# Mutating a helical minibinder against a Bacillota periplasmic binding protein

An aspartate in a target loop, modelled between two binder arginines, is the most distinctive residue of this site on a periplasmic binding protein domain-containing protein from Bacillota. The site also includes a strand tyrosine and a helix rich in leucine and alanine. All structures and binding changes described here are computed, not measured.

Target sequence: MDIPVNSKEHRRRKEMRKKGLCMAATLLAAAIFCSGCSTDTSPSGNTTVGQQSSAAQTGETVKKETDTSSEKEAPAQDGGNKIVNVSDYLIGYSQLANTGTYRIAETNSMKDEAEKRGFKLIVTDAQDNTAKQVSDVEDLIAQNIDLLILSPREFEGLETALQTAKENSVPVILVDRLAKGEAGVDYVTYIATDFVWEGQAAGEWLKDKTGGTCNIIELTGTVGSSSAQDRATGFAGVVDQNEGMKIIASQTGNFERSEGQKVMENLLQAHGGEVDAVFCHNDQMALGAVQAIKAAGYKPNEDILVIGIDGEMDSFKSVIAGEMSATVVSSPMYGPITFDTVEKILAGQEVPEQTIMEGVVVDAGNAQENMELAY

Starting binder, with 65 residues and three helices: SLLDEIREFMDDPERERLDRIQARFRRAMAEAGDDEDQRRVVRRQFMYQLRTLLFFAEQRLEEEE

The predicted pose of the binder on its target:
Amino acid sequence: MDIPVNSKEHRRRKEMRKKGLCMAATLLAAAIFCSGCSTDTSPSGNTTVGQQSSAAQTGETVKKETDTSSEKEAPAQDGGNKIVNVSDYLIGYSQLANTGTYRIAETNSMKDEAEKRGFKLIVTDAQDNTAKQVSDVEDLIAQNIDLLILSPREFEGLETALQTAKENSVPVILVDRLAKGEAGVDYVTYIATDFVWEGQAAGEWLKDKTGGTCNIIELTGTVGSSSAQDRATGFAGVVDQNEGMKIIASQTGNFERSEGQKVMENLLQAHGGEVDAVFCHNDQMALGAVQAIKAAGYKPNEDILVIGIDGEMDSFKSVIAGEMSATVVSSPMYGPITFDTVEKILAGQEVPEQTIMEGVVVDAGNAQENMELAY
Amino acid sequence: SLLDEIREFMDDPERERLDRIQARFRRAMAEAGDDEDQRRVVRRQFMYQLRTLLFFAEQRLEEEE
């Protein structure tokens, strides 16, 4: 037995590890900082990381003080998700790409909301490269961000980035596409639209329009993204239940307008006279498909129905002009809901494991009345 | 103190984050002055941020075992 070992200090360190630091912090807060506070303050009392926040009412504003002006008051809730001194906090946003109308709108929604609320925001651009996105996350963490917002490029390949955030005690919000991991373990929460429902809604629209009989080309999104996978799953679920509906070809256009156009041109050469519809995983590819259809001598929305997803302004205009047939709104306007969630997390409030924003199907019958949804 | 003992089990990133949490708490309490409602909000915010940091530290120590 080694005599020079400080066995009292060694046993204290072991005991501290066995009892858990979280329990020790609770006792410290009660003893030193909150002698009356722990009896008065009734926060949710749930576990702090990854817990669902089903009971929280967060109806309060980004304003710093009660304003008695002309605002008609929904019942205000005192001190909901408001945090003190928001300008002290640094938020990192790892964006997968900054090309195309969707990603630009998503990024601007985040920047505008951070500015409106007074948060400092650092934004990185992975340039559609998952390995670069890992490096971008590491660079953000090295700048001592207090929270990471991550729009993943693809489902797999970001596990080490999430591990680095965990090792540095940086809470993570996933936005839009999903990354591999577990809520409450690898990231706090996931905010998205319902990608399976978007594919299903497009399929149901097409079924209703065609009476359940049509030959379909599918232009898929980025291989490895959860959005493309889930949209394909939702659409296939409708097609598989309707014997007259057939996906006769499926190829990726990587969510890009010019690539979608090129792929559609090639598929029309192979299948031309038998194509009744094209389902595109996003509006950029759908707008490309419209051009390919015209170039091949067909009339879009007359000879070949064109269905997209997102609800960008050009797709709304295309629907009104009678060239695209429909789009399923999948809003990129994540800023408000994401920053509500940022404030809850920084205030130590619980948030649900996921939050799903609702969409709507837009066609010629309702495009004009839904123009405010376009980005 | 107990806080000093807790810091002993933290790694350098965790200690650096704890220092920021404490500095933010002290400044916010000074700014709240005698406003008891504001002081209660500041204490609640500090308590949750500290508990969250220590939850991550506990997970790291368990994974190292």

Each mutant is made from the working design, the best so far, and its mutations carry forward only if predicted binding improves.

## R17K

Under R17K, predicted affinity for the target goes down. Binder R17, on helix 2, forms a salt bridge with target D146, hydrogen-bonds to the backbone of I145 and rests against S169. The mutant cannot be placed reliably. Lysine keeps the charge, so the loss suggests that arginine's broad, branched tip is needed to reach these partners together.

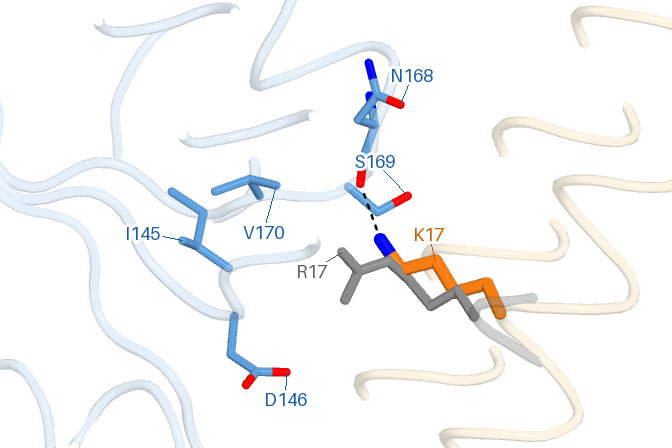
R17K near target I145, D146 and S169, with the old side chain gray, the new one orange and target residues blue. The close-ups each come from a single predicted structure, whose polar contacts are dashed; the text follows the consensus of the predictions, so the two can differ.

## I6E+E16D+R51K

Once I6E+E16D+R51K is introduced, the binder is predicted to hold the target more loosely. Binder I6, on helix 1, lies against target L21 and A24, while binder E16 only grazes target N144 and binder R51 has no stable partner. No dependable pose emerges. Putting glutamate against a nonpolar patch is a plausible cause, though it is not tested alone.

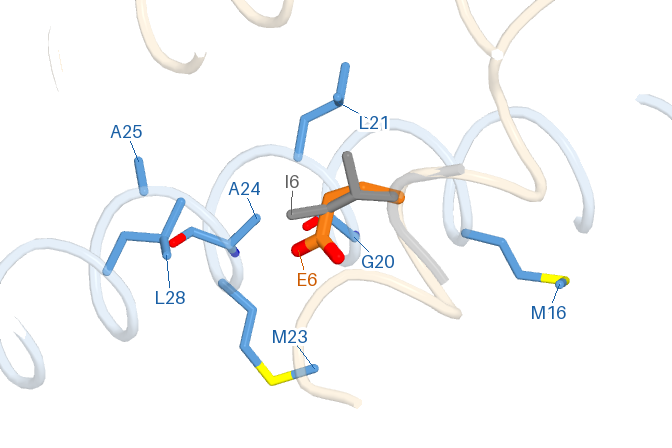
I6E beside target L21, A24 and L28.

## L3F+E58D

Think of L3F+E58D as a predicted downgrade to binding. Binder L3 sits against target L28, and binder E58, on helix 3, brushes target L21 and C22. Phenylalanine adds bulk and aspartate shortens the acid, but the mutant's placement is too uncertain to show which matters.

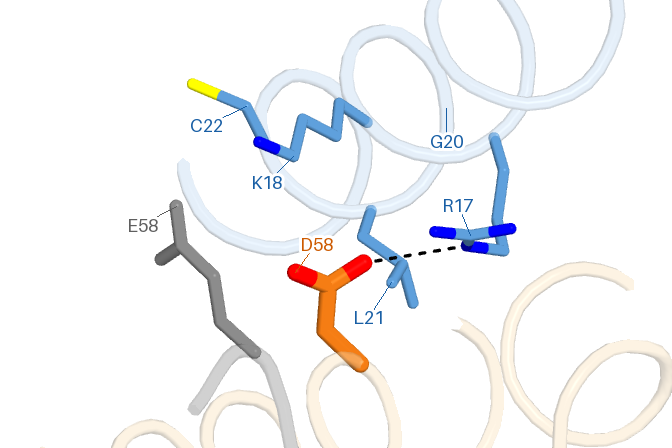
E58D beside target K18, L21 and C22.

## R24K+E63W

Given R24K+E63W, binding is expected to diminish. Binder R24, on helix 2, pairs with target D146, lies against D88 and Y89, and hydrogen-bonds to the D88 backbone. Binder E63 only skims target Q163 and K166. The mutant has no reliable pose, and R24 appears to have more to lose.

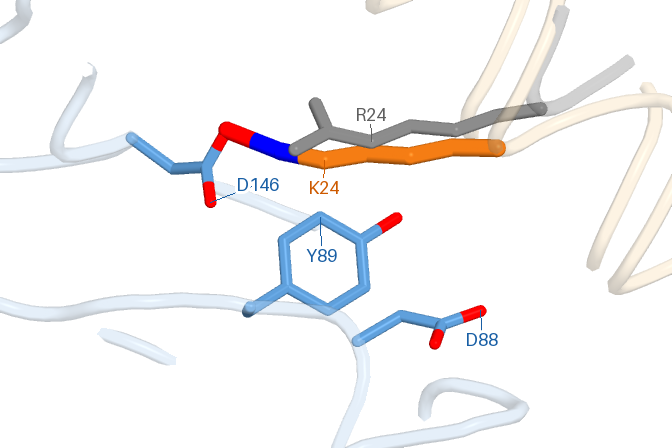
R24K, from the double mutant, with target D88, Y89 and D146.

## R24K

Under R24K alone, predicted affinity falls. The pose is again uncertain, so this mutation is harmful even without E63W. Lysine's single amino group probably cannot span target D146 and the D88 backbone as arginine does.

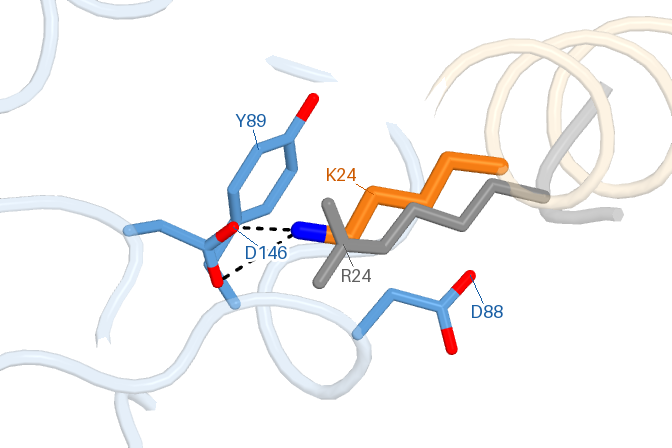
R24K with target D88, Y89 and D146.

## R51L

Once R51L is in place, the modelled binder holds the target more tightly. Neither residue at this helix 3 position has a stable target partner at this stage, so direct contacts do not explain the gain.

The binder shifts: its F9 meets target G20 and its E64 gains a backbone hydrogen bond with target K14, while its L3 and M47 leave target L28 and A29. Removing a charge near the nonpolar target helix may help. R51L enters the working design.

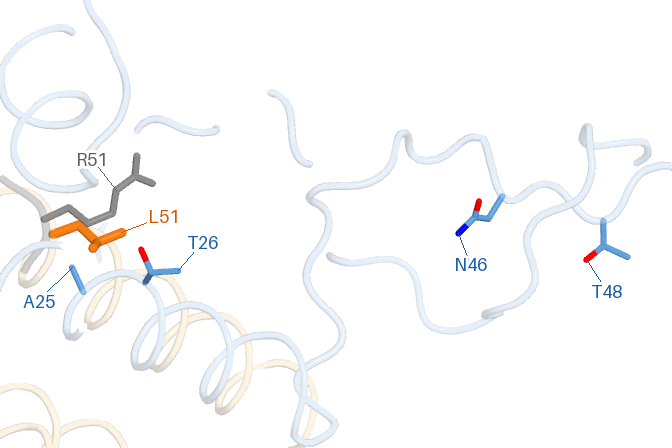
R51L near target A25, T26, N46 and T48.

## R40I+Q49F

Think of R40I+Q49F as a large downgrade to predicted binding. On binder helix 3, R40 scarcely reaches target S38, whereas binder Q49 hydrogen-bonds to target Y89 and the L346 backbone. Phenylalanine's side chain can make neither bond and may crowd the spot, but the pose is unreliable and R40I could share the blame.

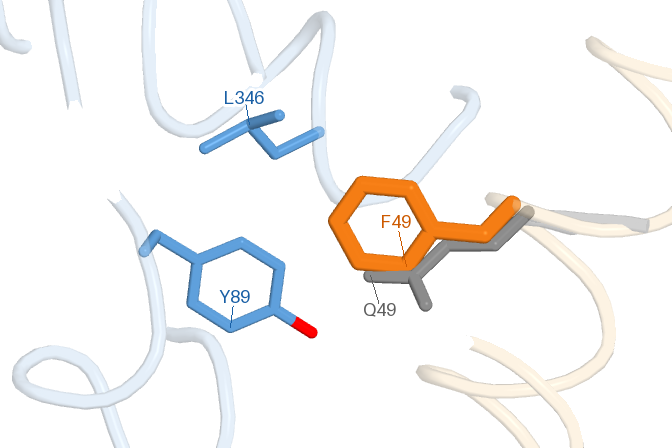
Q49F, laid onto the earlier design's pose, with target Y89 and L346.

## E14D+E63Y

Given E14D+E63Y, expected binding is greatly diminished. Binder E14 makes only glancing contact with target S169, but binder E63 forms a salt bridge with target K166 in the working design. Tyrosine removes that charge pairing, which may be partly why the mutant finds no clear position.

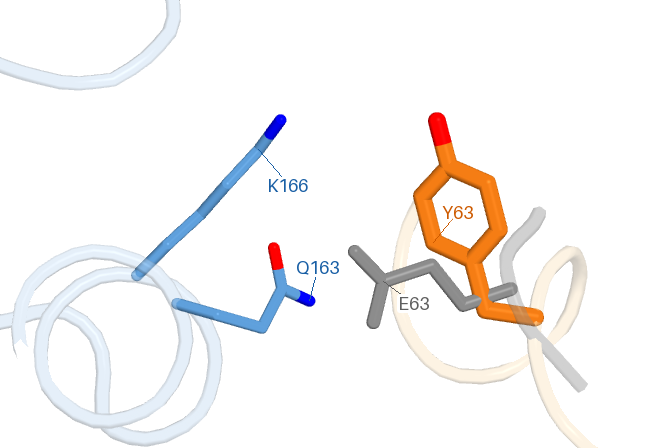
E63Y with target Q163 and K166.

## F9L

Under F9L, predicted affinity rises sharply. On binder helix 1, leucine touches the same target residues as phenylalanine: R17, G20 and L21. The pose adjusts, bringing binder L54 against target A24. The smaller, still nonpolar side chain may let the helices settle together more comfortably. F9L joins R51L in the working design.

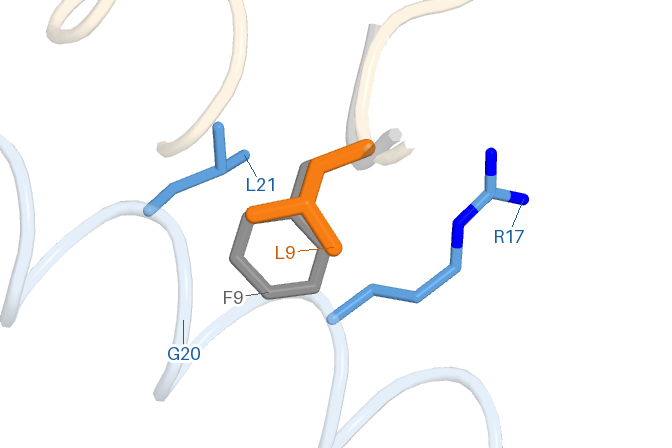
F9L against target R17, G20 and L21.

## E16F+R17Q+Q59I

Once E16F+R17Q+Q59I is introduced, the binder is predicted to bind far more loosely. Binder E16 and Q59 have little or no target contact, but binder R17 pairs with target D146 and bonds to the backbones of I145, N168 and S169. The mutant has no trustworthy pose. Losing that network is the likeliest cause, in line with R17K, although glutamine is not tested separately.

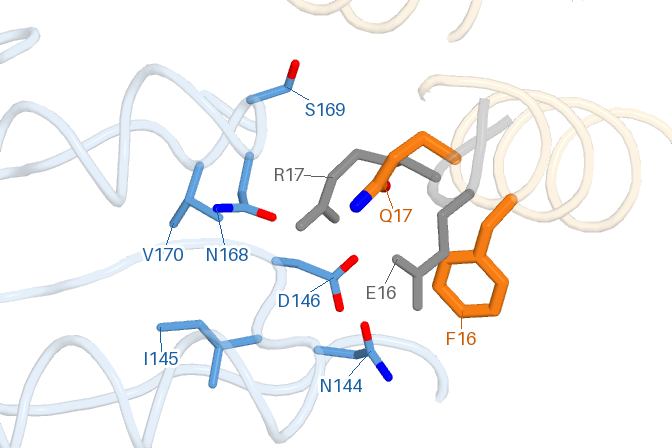
R17Q and E16F with target N144, I145, D146, N168 and S169.

## E62Q

Think of E62Q as roughly neutral for predicted binding. Binder E62, late in helix 3, rests against target K18, which glutamine only grazes. The pose moves, and binder R17 loses its bond to the target N168 backbone. Neither contact seems critical here, and the working design keeps E62.

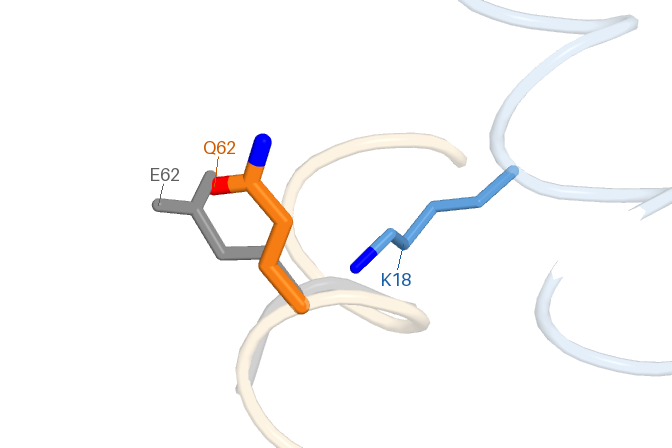
E62Q beside target K18.

## F56S+A57L+E58Y

Given F56S+A57L+E58Y, much weaker binding is expected. Binder F56 covers target S169 and P171, binder A57 fits against target L21, and binder E58 brushes the same target helix. Serine removes an aromatic surface while the other two mutations add bulk. Either effect could hurt, and the uncertain pose cannot separate them.

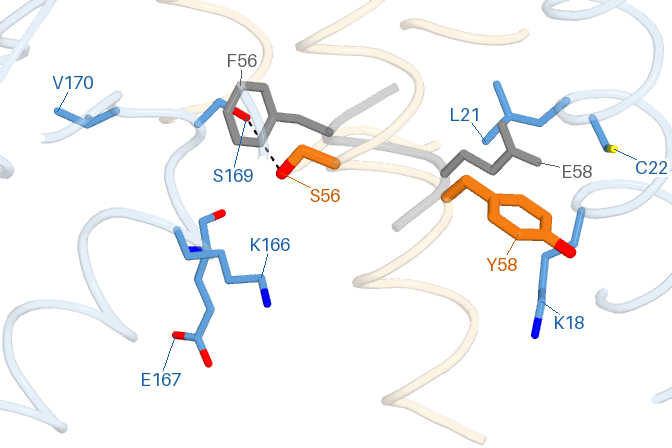
F56S and E58Y with target K18, L21, C22, K166 and S169.

## T52L+E58I

Under T52L+E58I, computed affinity goes up. Binder I58 nestles against target L21 and C22, which glutamate hardly reached. Binder position 52 trades a faint contact with target Q52 for one with I345.

As the pose shifts, binder F56 gains target V170, binder Q49 loses target Y89, and binder A57 leaves target L21. Matching a nonpolar side chain to a nonpolar patch is a reasonable explanation, though neither mutation is isolated. Both carry forward.

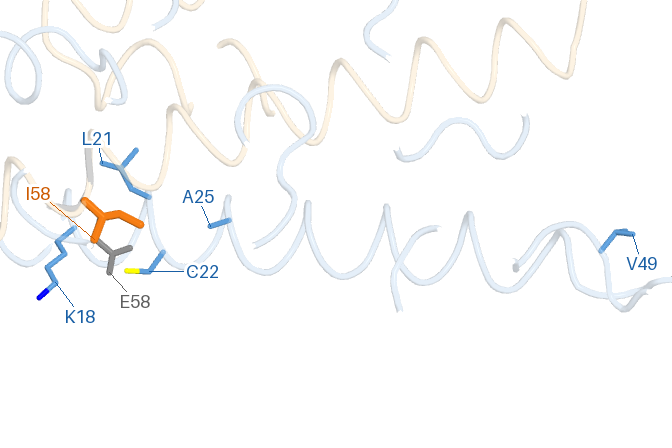
E58I with target K18, L21, C22 and A25.

## L2F+R44L+M47I

Once L2F+R44L+M47I is made, the binder's predicted grip loosens. Binder F2 reaches target A24, L27 and L28, where L2 had no stable partner. Binder position 44 exchanges a slight touch on target D78 for packing against I32, and binder I47 keeps methionine's partners, target L28 and I32. The added nonpolar contacts do not explain the loss.

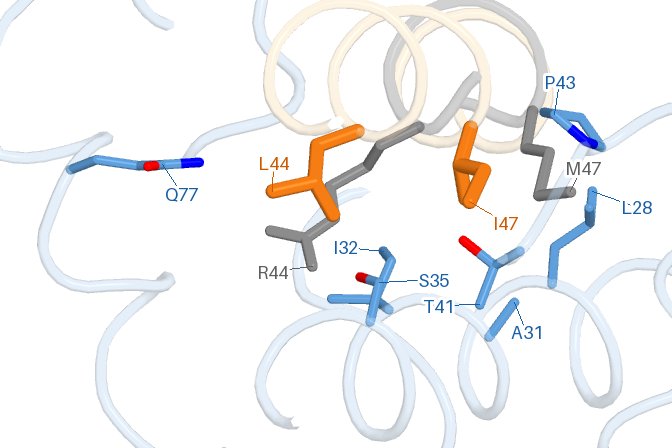
M47I and R44L with target L28, A31, I32 and S35.

## E16K+R44L+M47I

Think of E16K+R44L+M47I as a large predicted downgrade. Binder K16 and L44 only skim target N144 and I32, respectively, and binder I47 again meets target L28 and I32.

Elsewhere, target R17 gains a salt bridge with binder D11 but also has the like charge of binder R60 nearby. Binder L54 gains target L21, while binder R17 and Q59 lose contacts with target N168 and K166. Repulsion may contribute. The recurring R44L+M47I pair is also suspect, but is never tested alone.

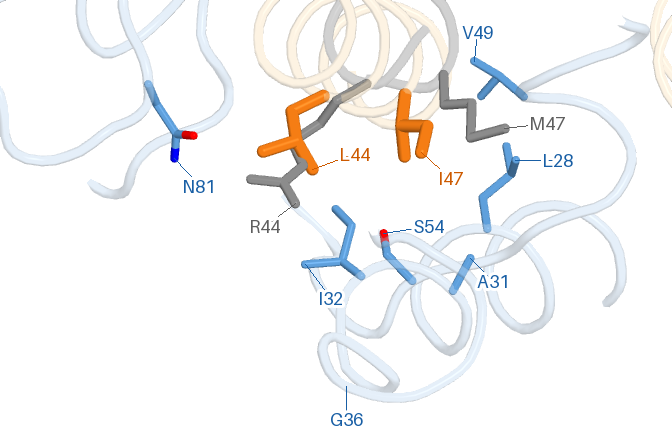
M47I and R44L with target L28, A31, I32 and G36.

## L2F+P13K+Y48G

Given L2F+P13K+Y48G, binding is expected to improve. Binder F2 gains a contact with target A24, and binder K13, like the proline before it, hardly reaches target E167 and N168. Glycine at binder position 48 gives up most of tyrosine's contact with target I32, A347 and G348.

Nearby, binder Q49 recovers its hydrogen bond and packing with target Y89, and binder L52 meets target P171. Removing the ring may let helix 3 seat better, but the credit cannot be divided. All three mutations enter the working design.

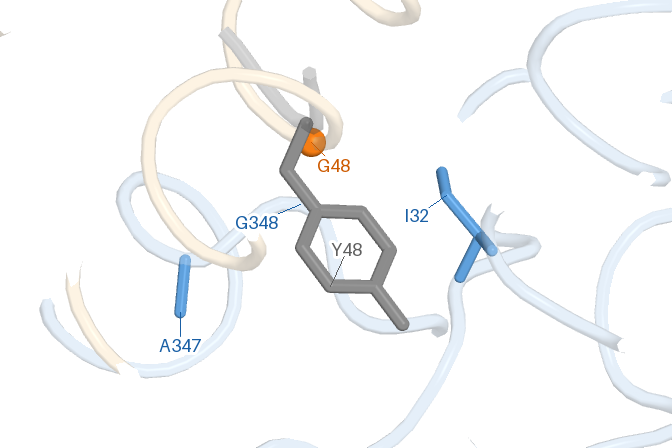
Y48G with target I32, A347 and G348.

## Q45A+L50V

Under Q45A+L50V, predicted affinity holds about steady. Binder Q45 lies against target I83 and V84 and hydrogen-bonds to Y89 and the V84 backbone; alanine instead touches target A347. Binder V50 keeps leucine's contact with target L28.

Binder A57 regains target L21, while binder I6 and E64 lose target A24 and K14. The glutamine's bonds appear dispensable, or their loss is offset. Neither mutation is kept.

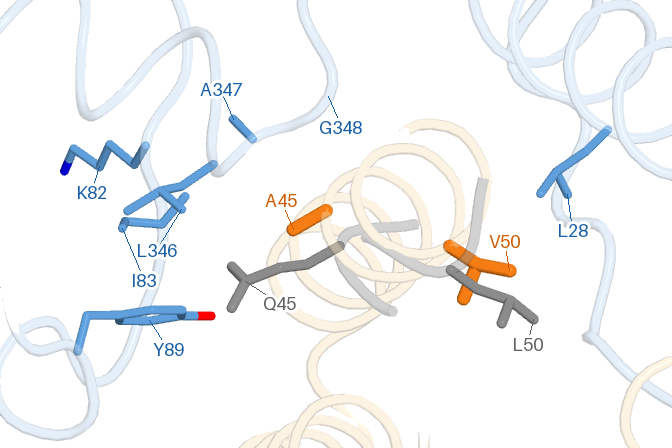
Q45A and L50V with target L28, I83, Y89 and A347.

## L2F+F9L+P13K+Y48G+R51L+T52L+E58I

The best design carries these mutations. It is predicted to bind far better than the starting binder, and its interface is modelled with confidence.

Final sequence: SFLDEIRELMDDKERERLDRIQARFRRAMAEAGDDEDQRRVVRRQFMGQLLLLLFFAIQRLEEEE

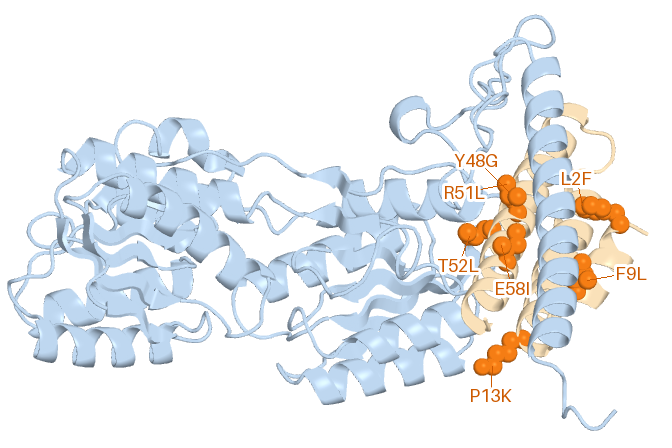
The final complex, with the target pale blue, the binder pale orange and side chains that differ from the start as orange spheres.

## What the target wants

The predictions favor arginine at binder positions 17 and 24, where each combines a salt bridge to target D146 with hydrogen bonding to the target backbone. Binder R27, E31 and Q49 extend this polar region to target D88, N85 and Y89. Glutamates at binder positions 63 to 65 pair with target K166, K14 and K18.

Along the target helix from L21 to I32, they favor mostly medium-sized nonpolar side chains: binder I6, L9, M47, L51, L54 and I58. In the final model, binder L51 lies against target A25, L28, A29 and I32. Binder F56 supplies an aromatic face for the target loop from S169 to P171, while binder positions 45 and 48 tolerate small residues in the combinations tried.

The predictions argue against replacing either central arginine, even with lysine. Less certainly, since these mutations come in groups, they disfavor an acid at binder position 6, aromatics at 49 or 63, a small polar residue at 56, and R44L+M47I. Extra nonpolar contact alone does not ensure better predicted binding.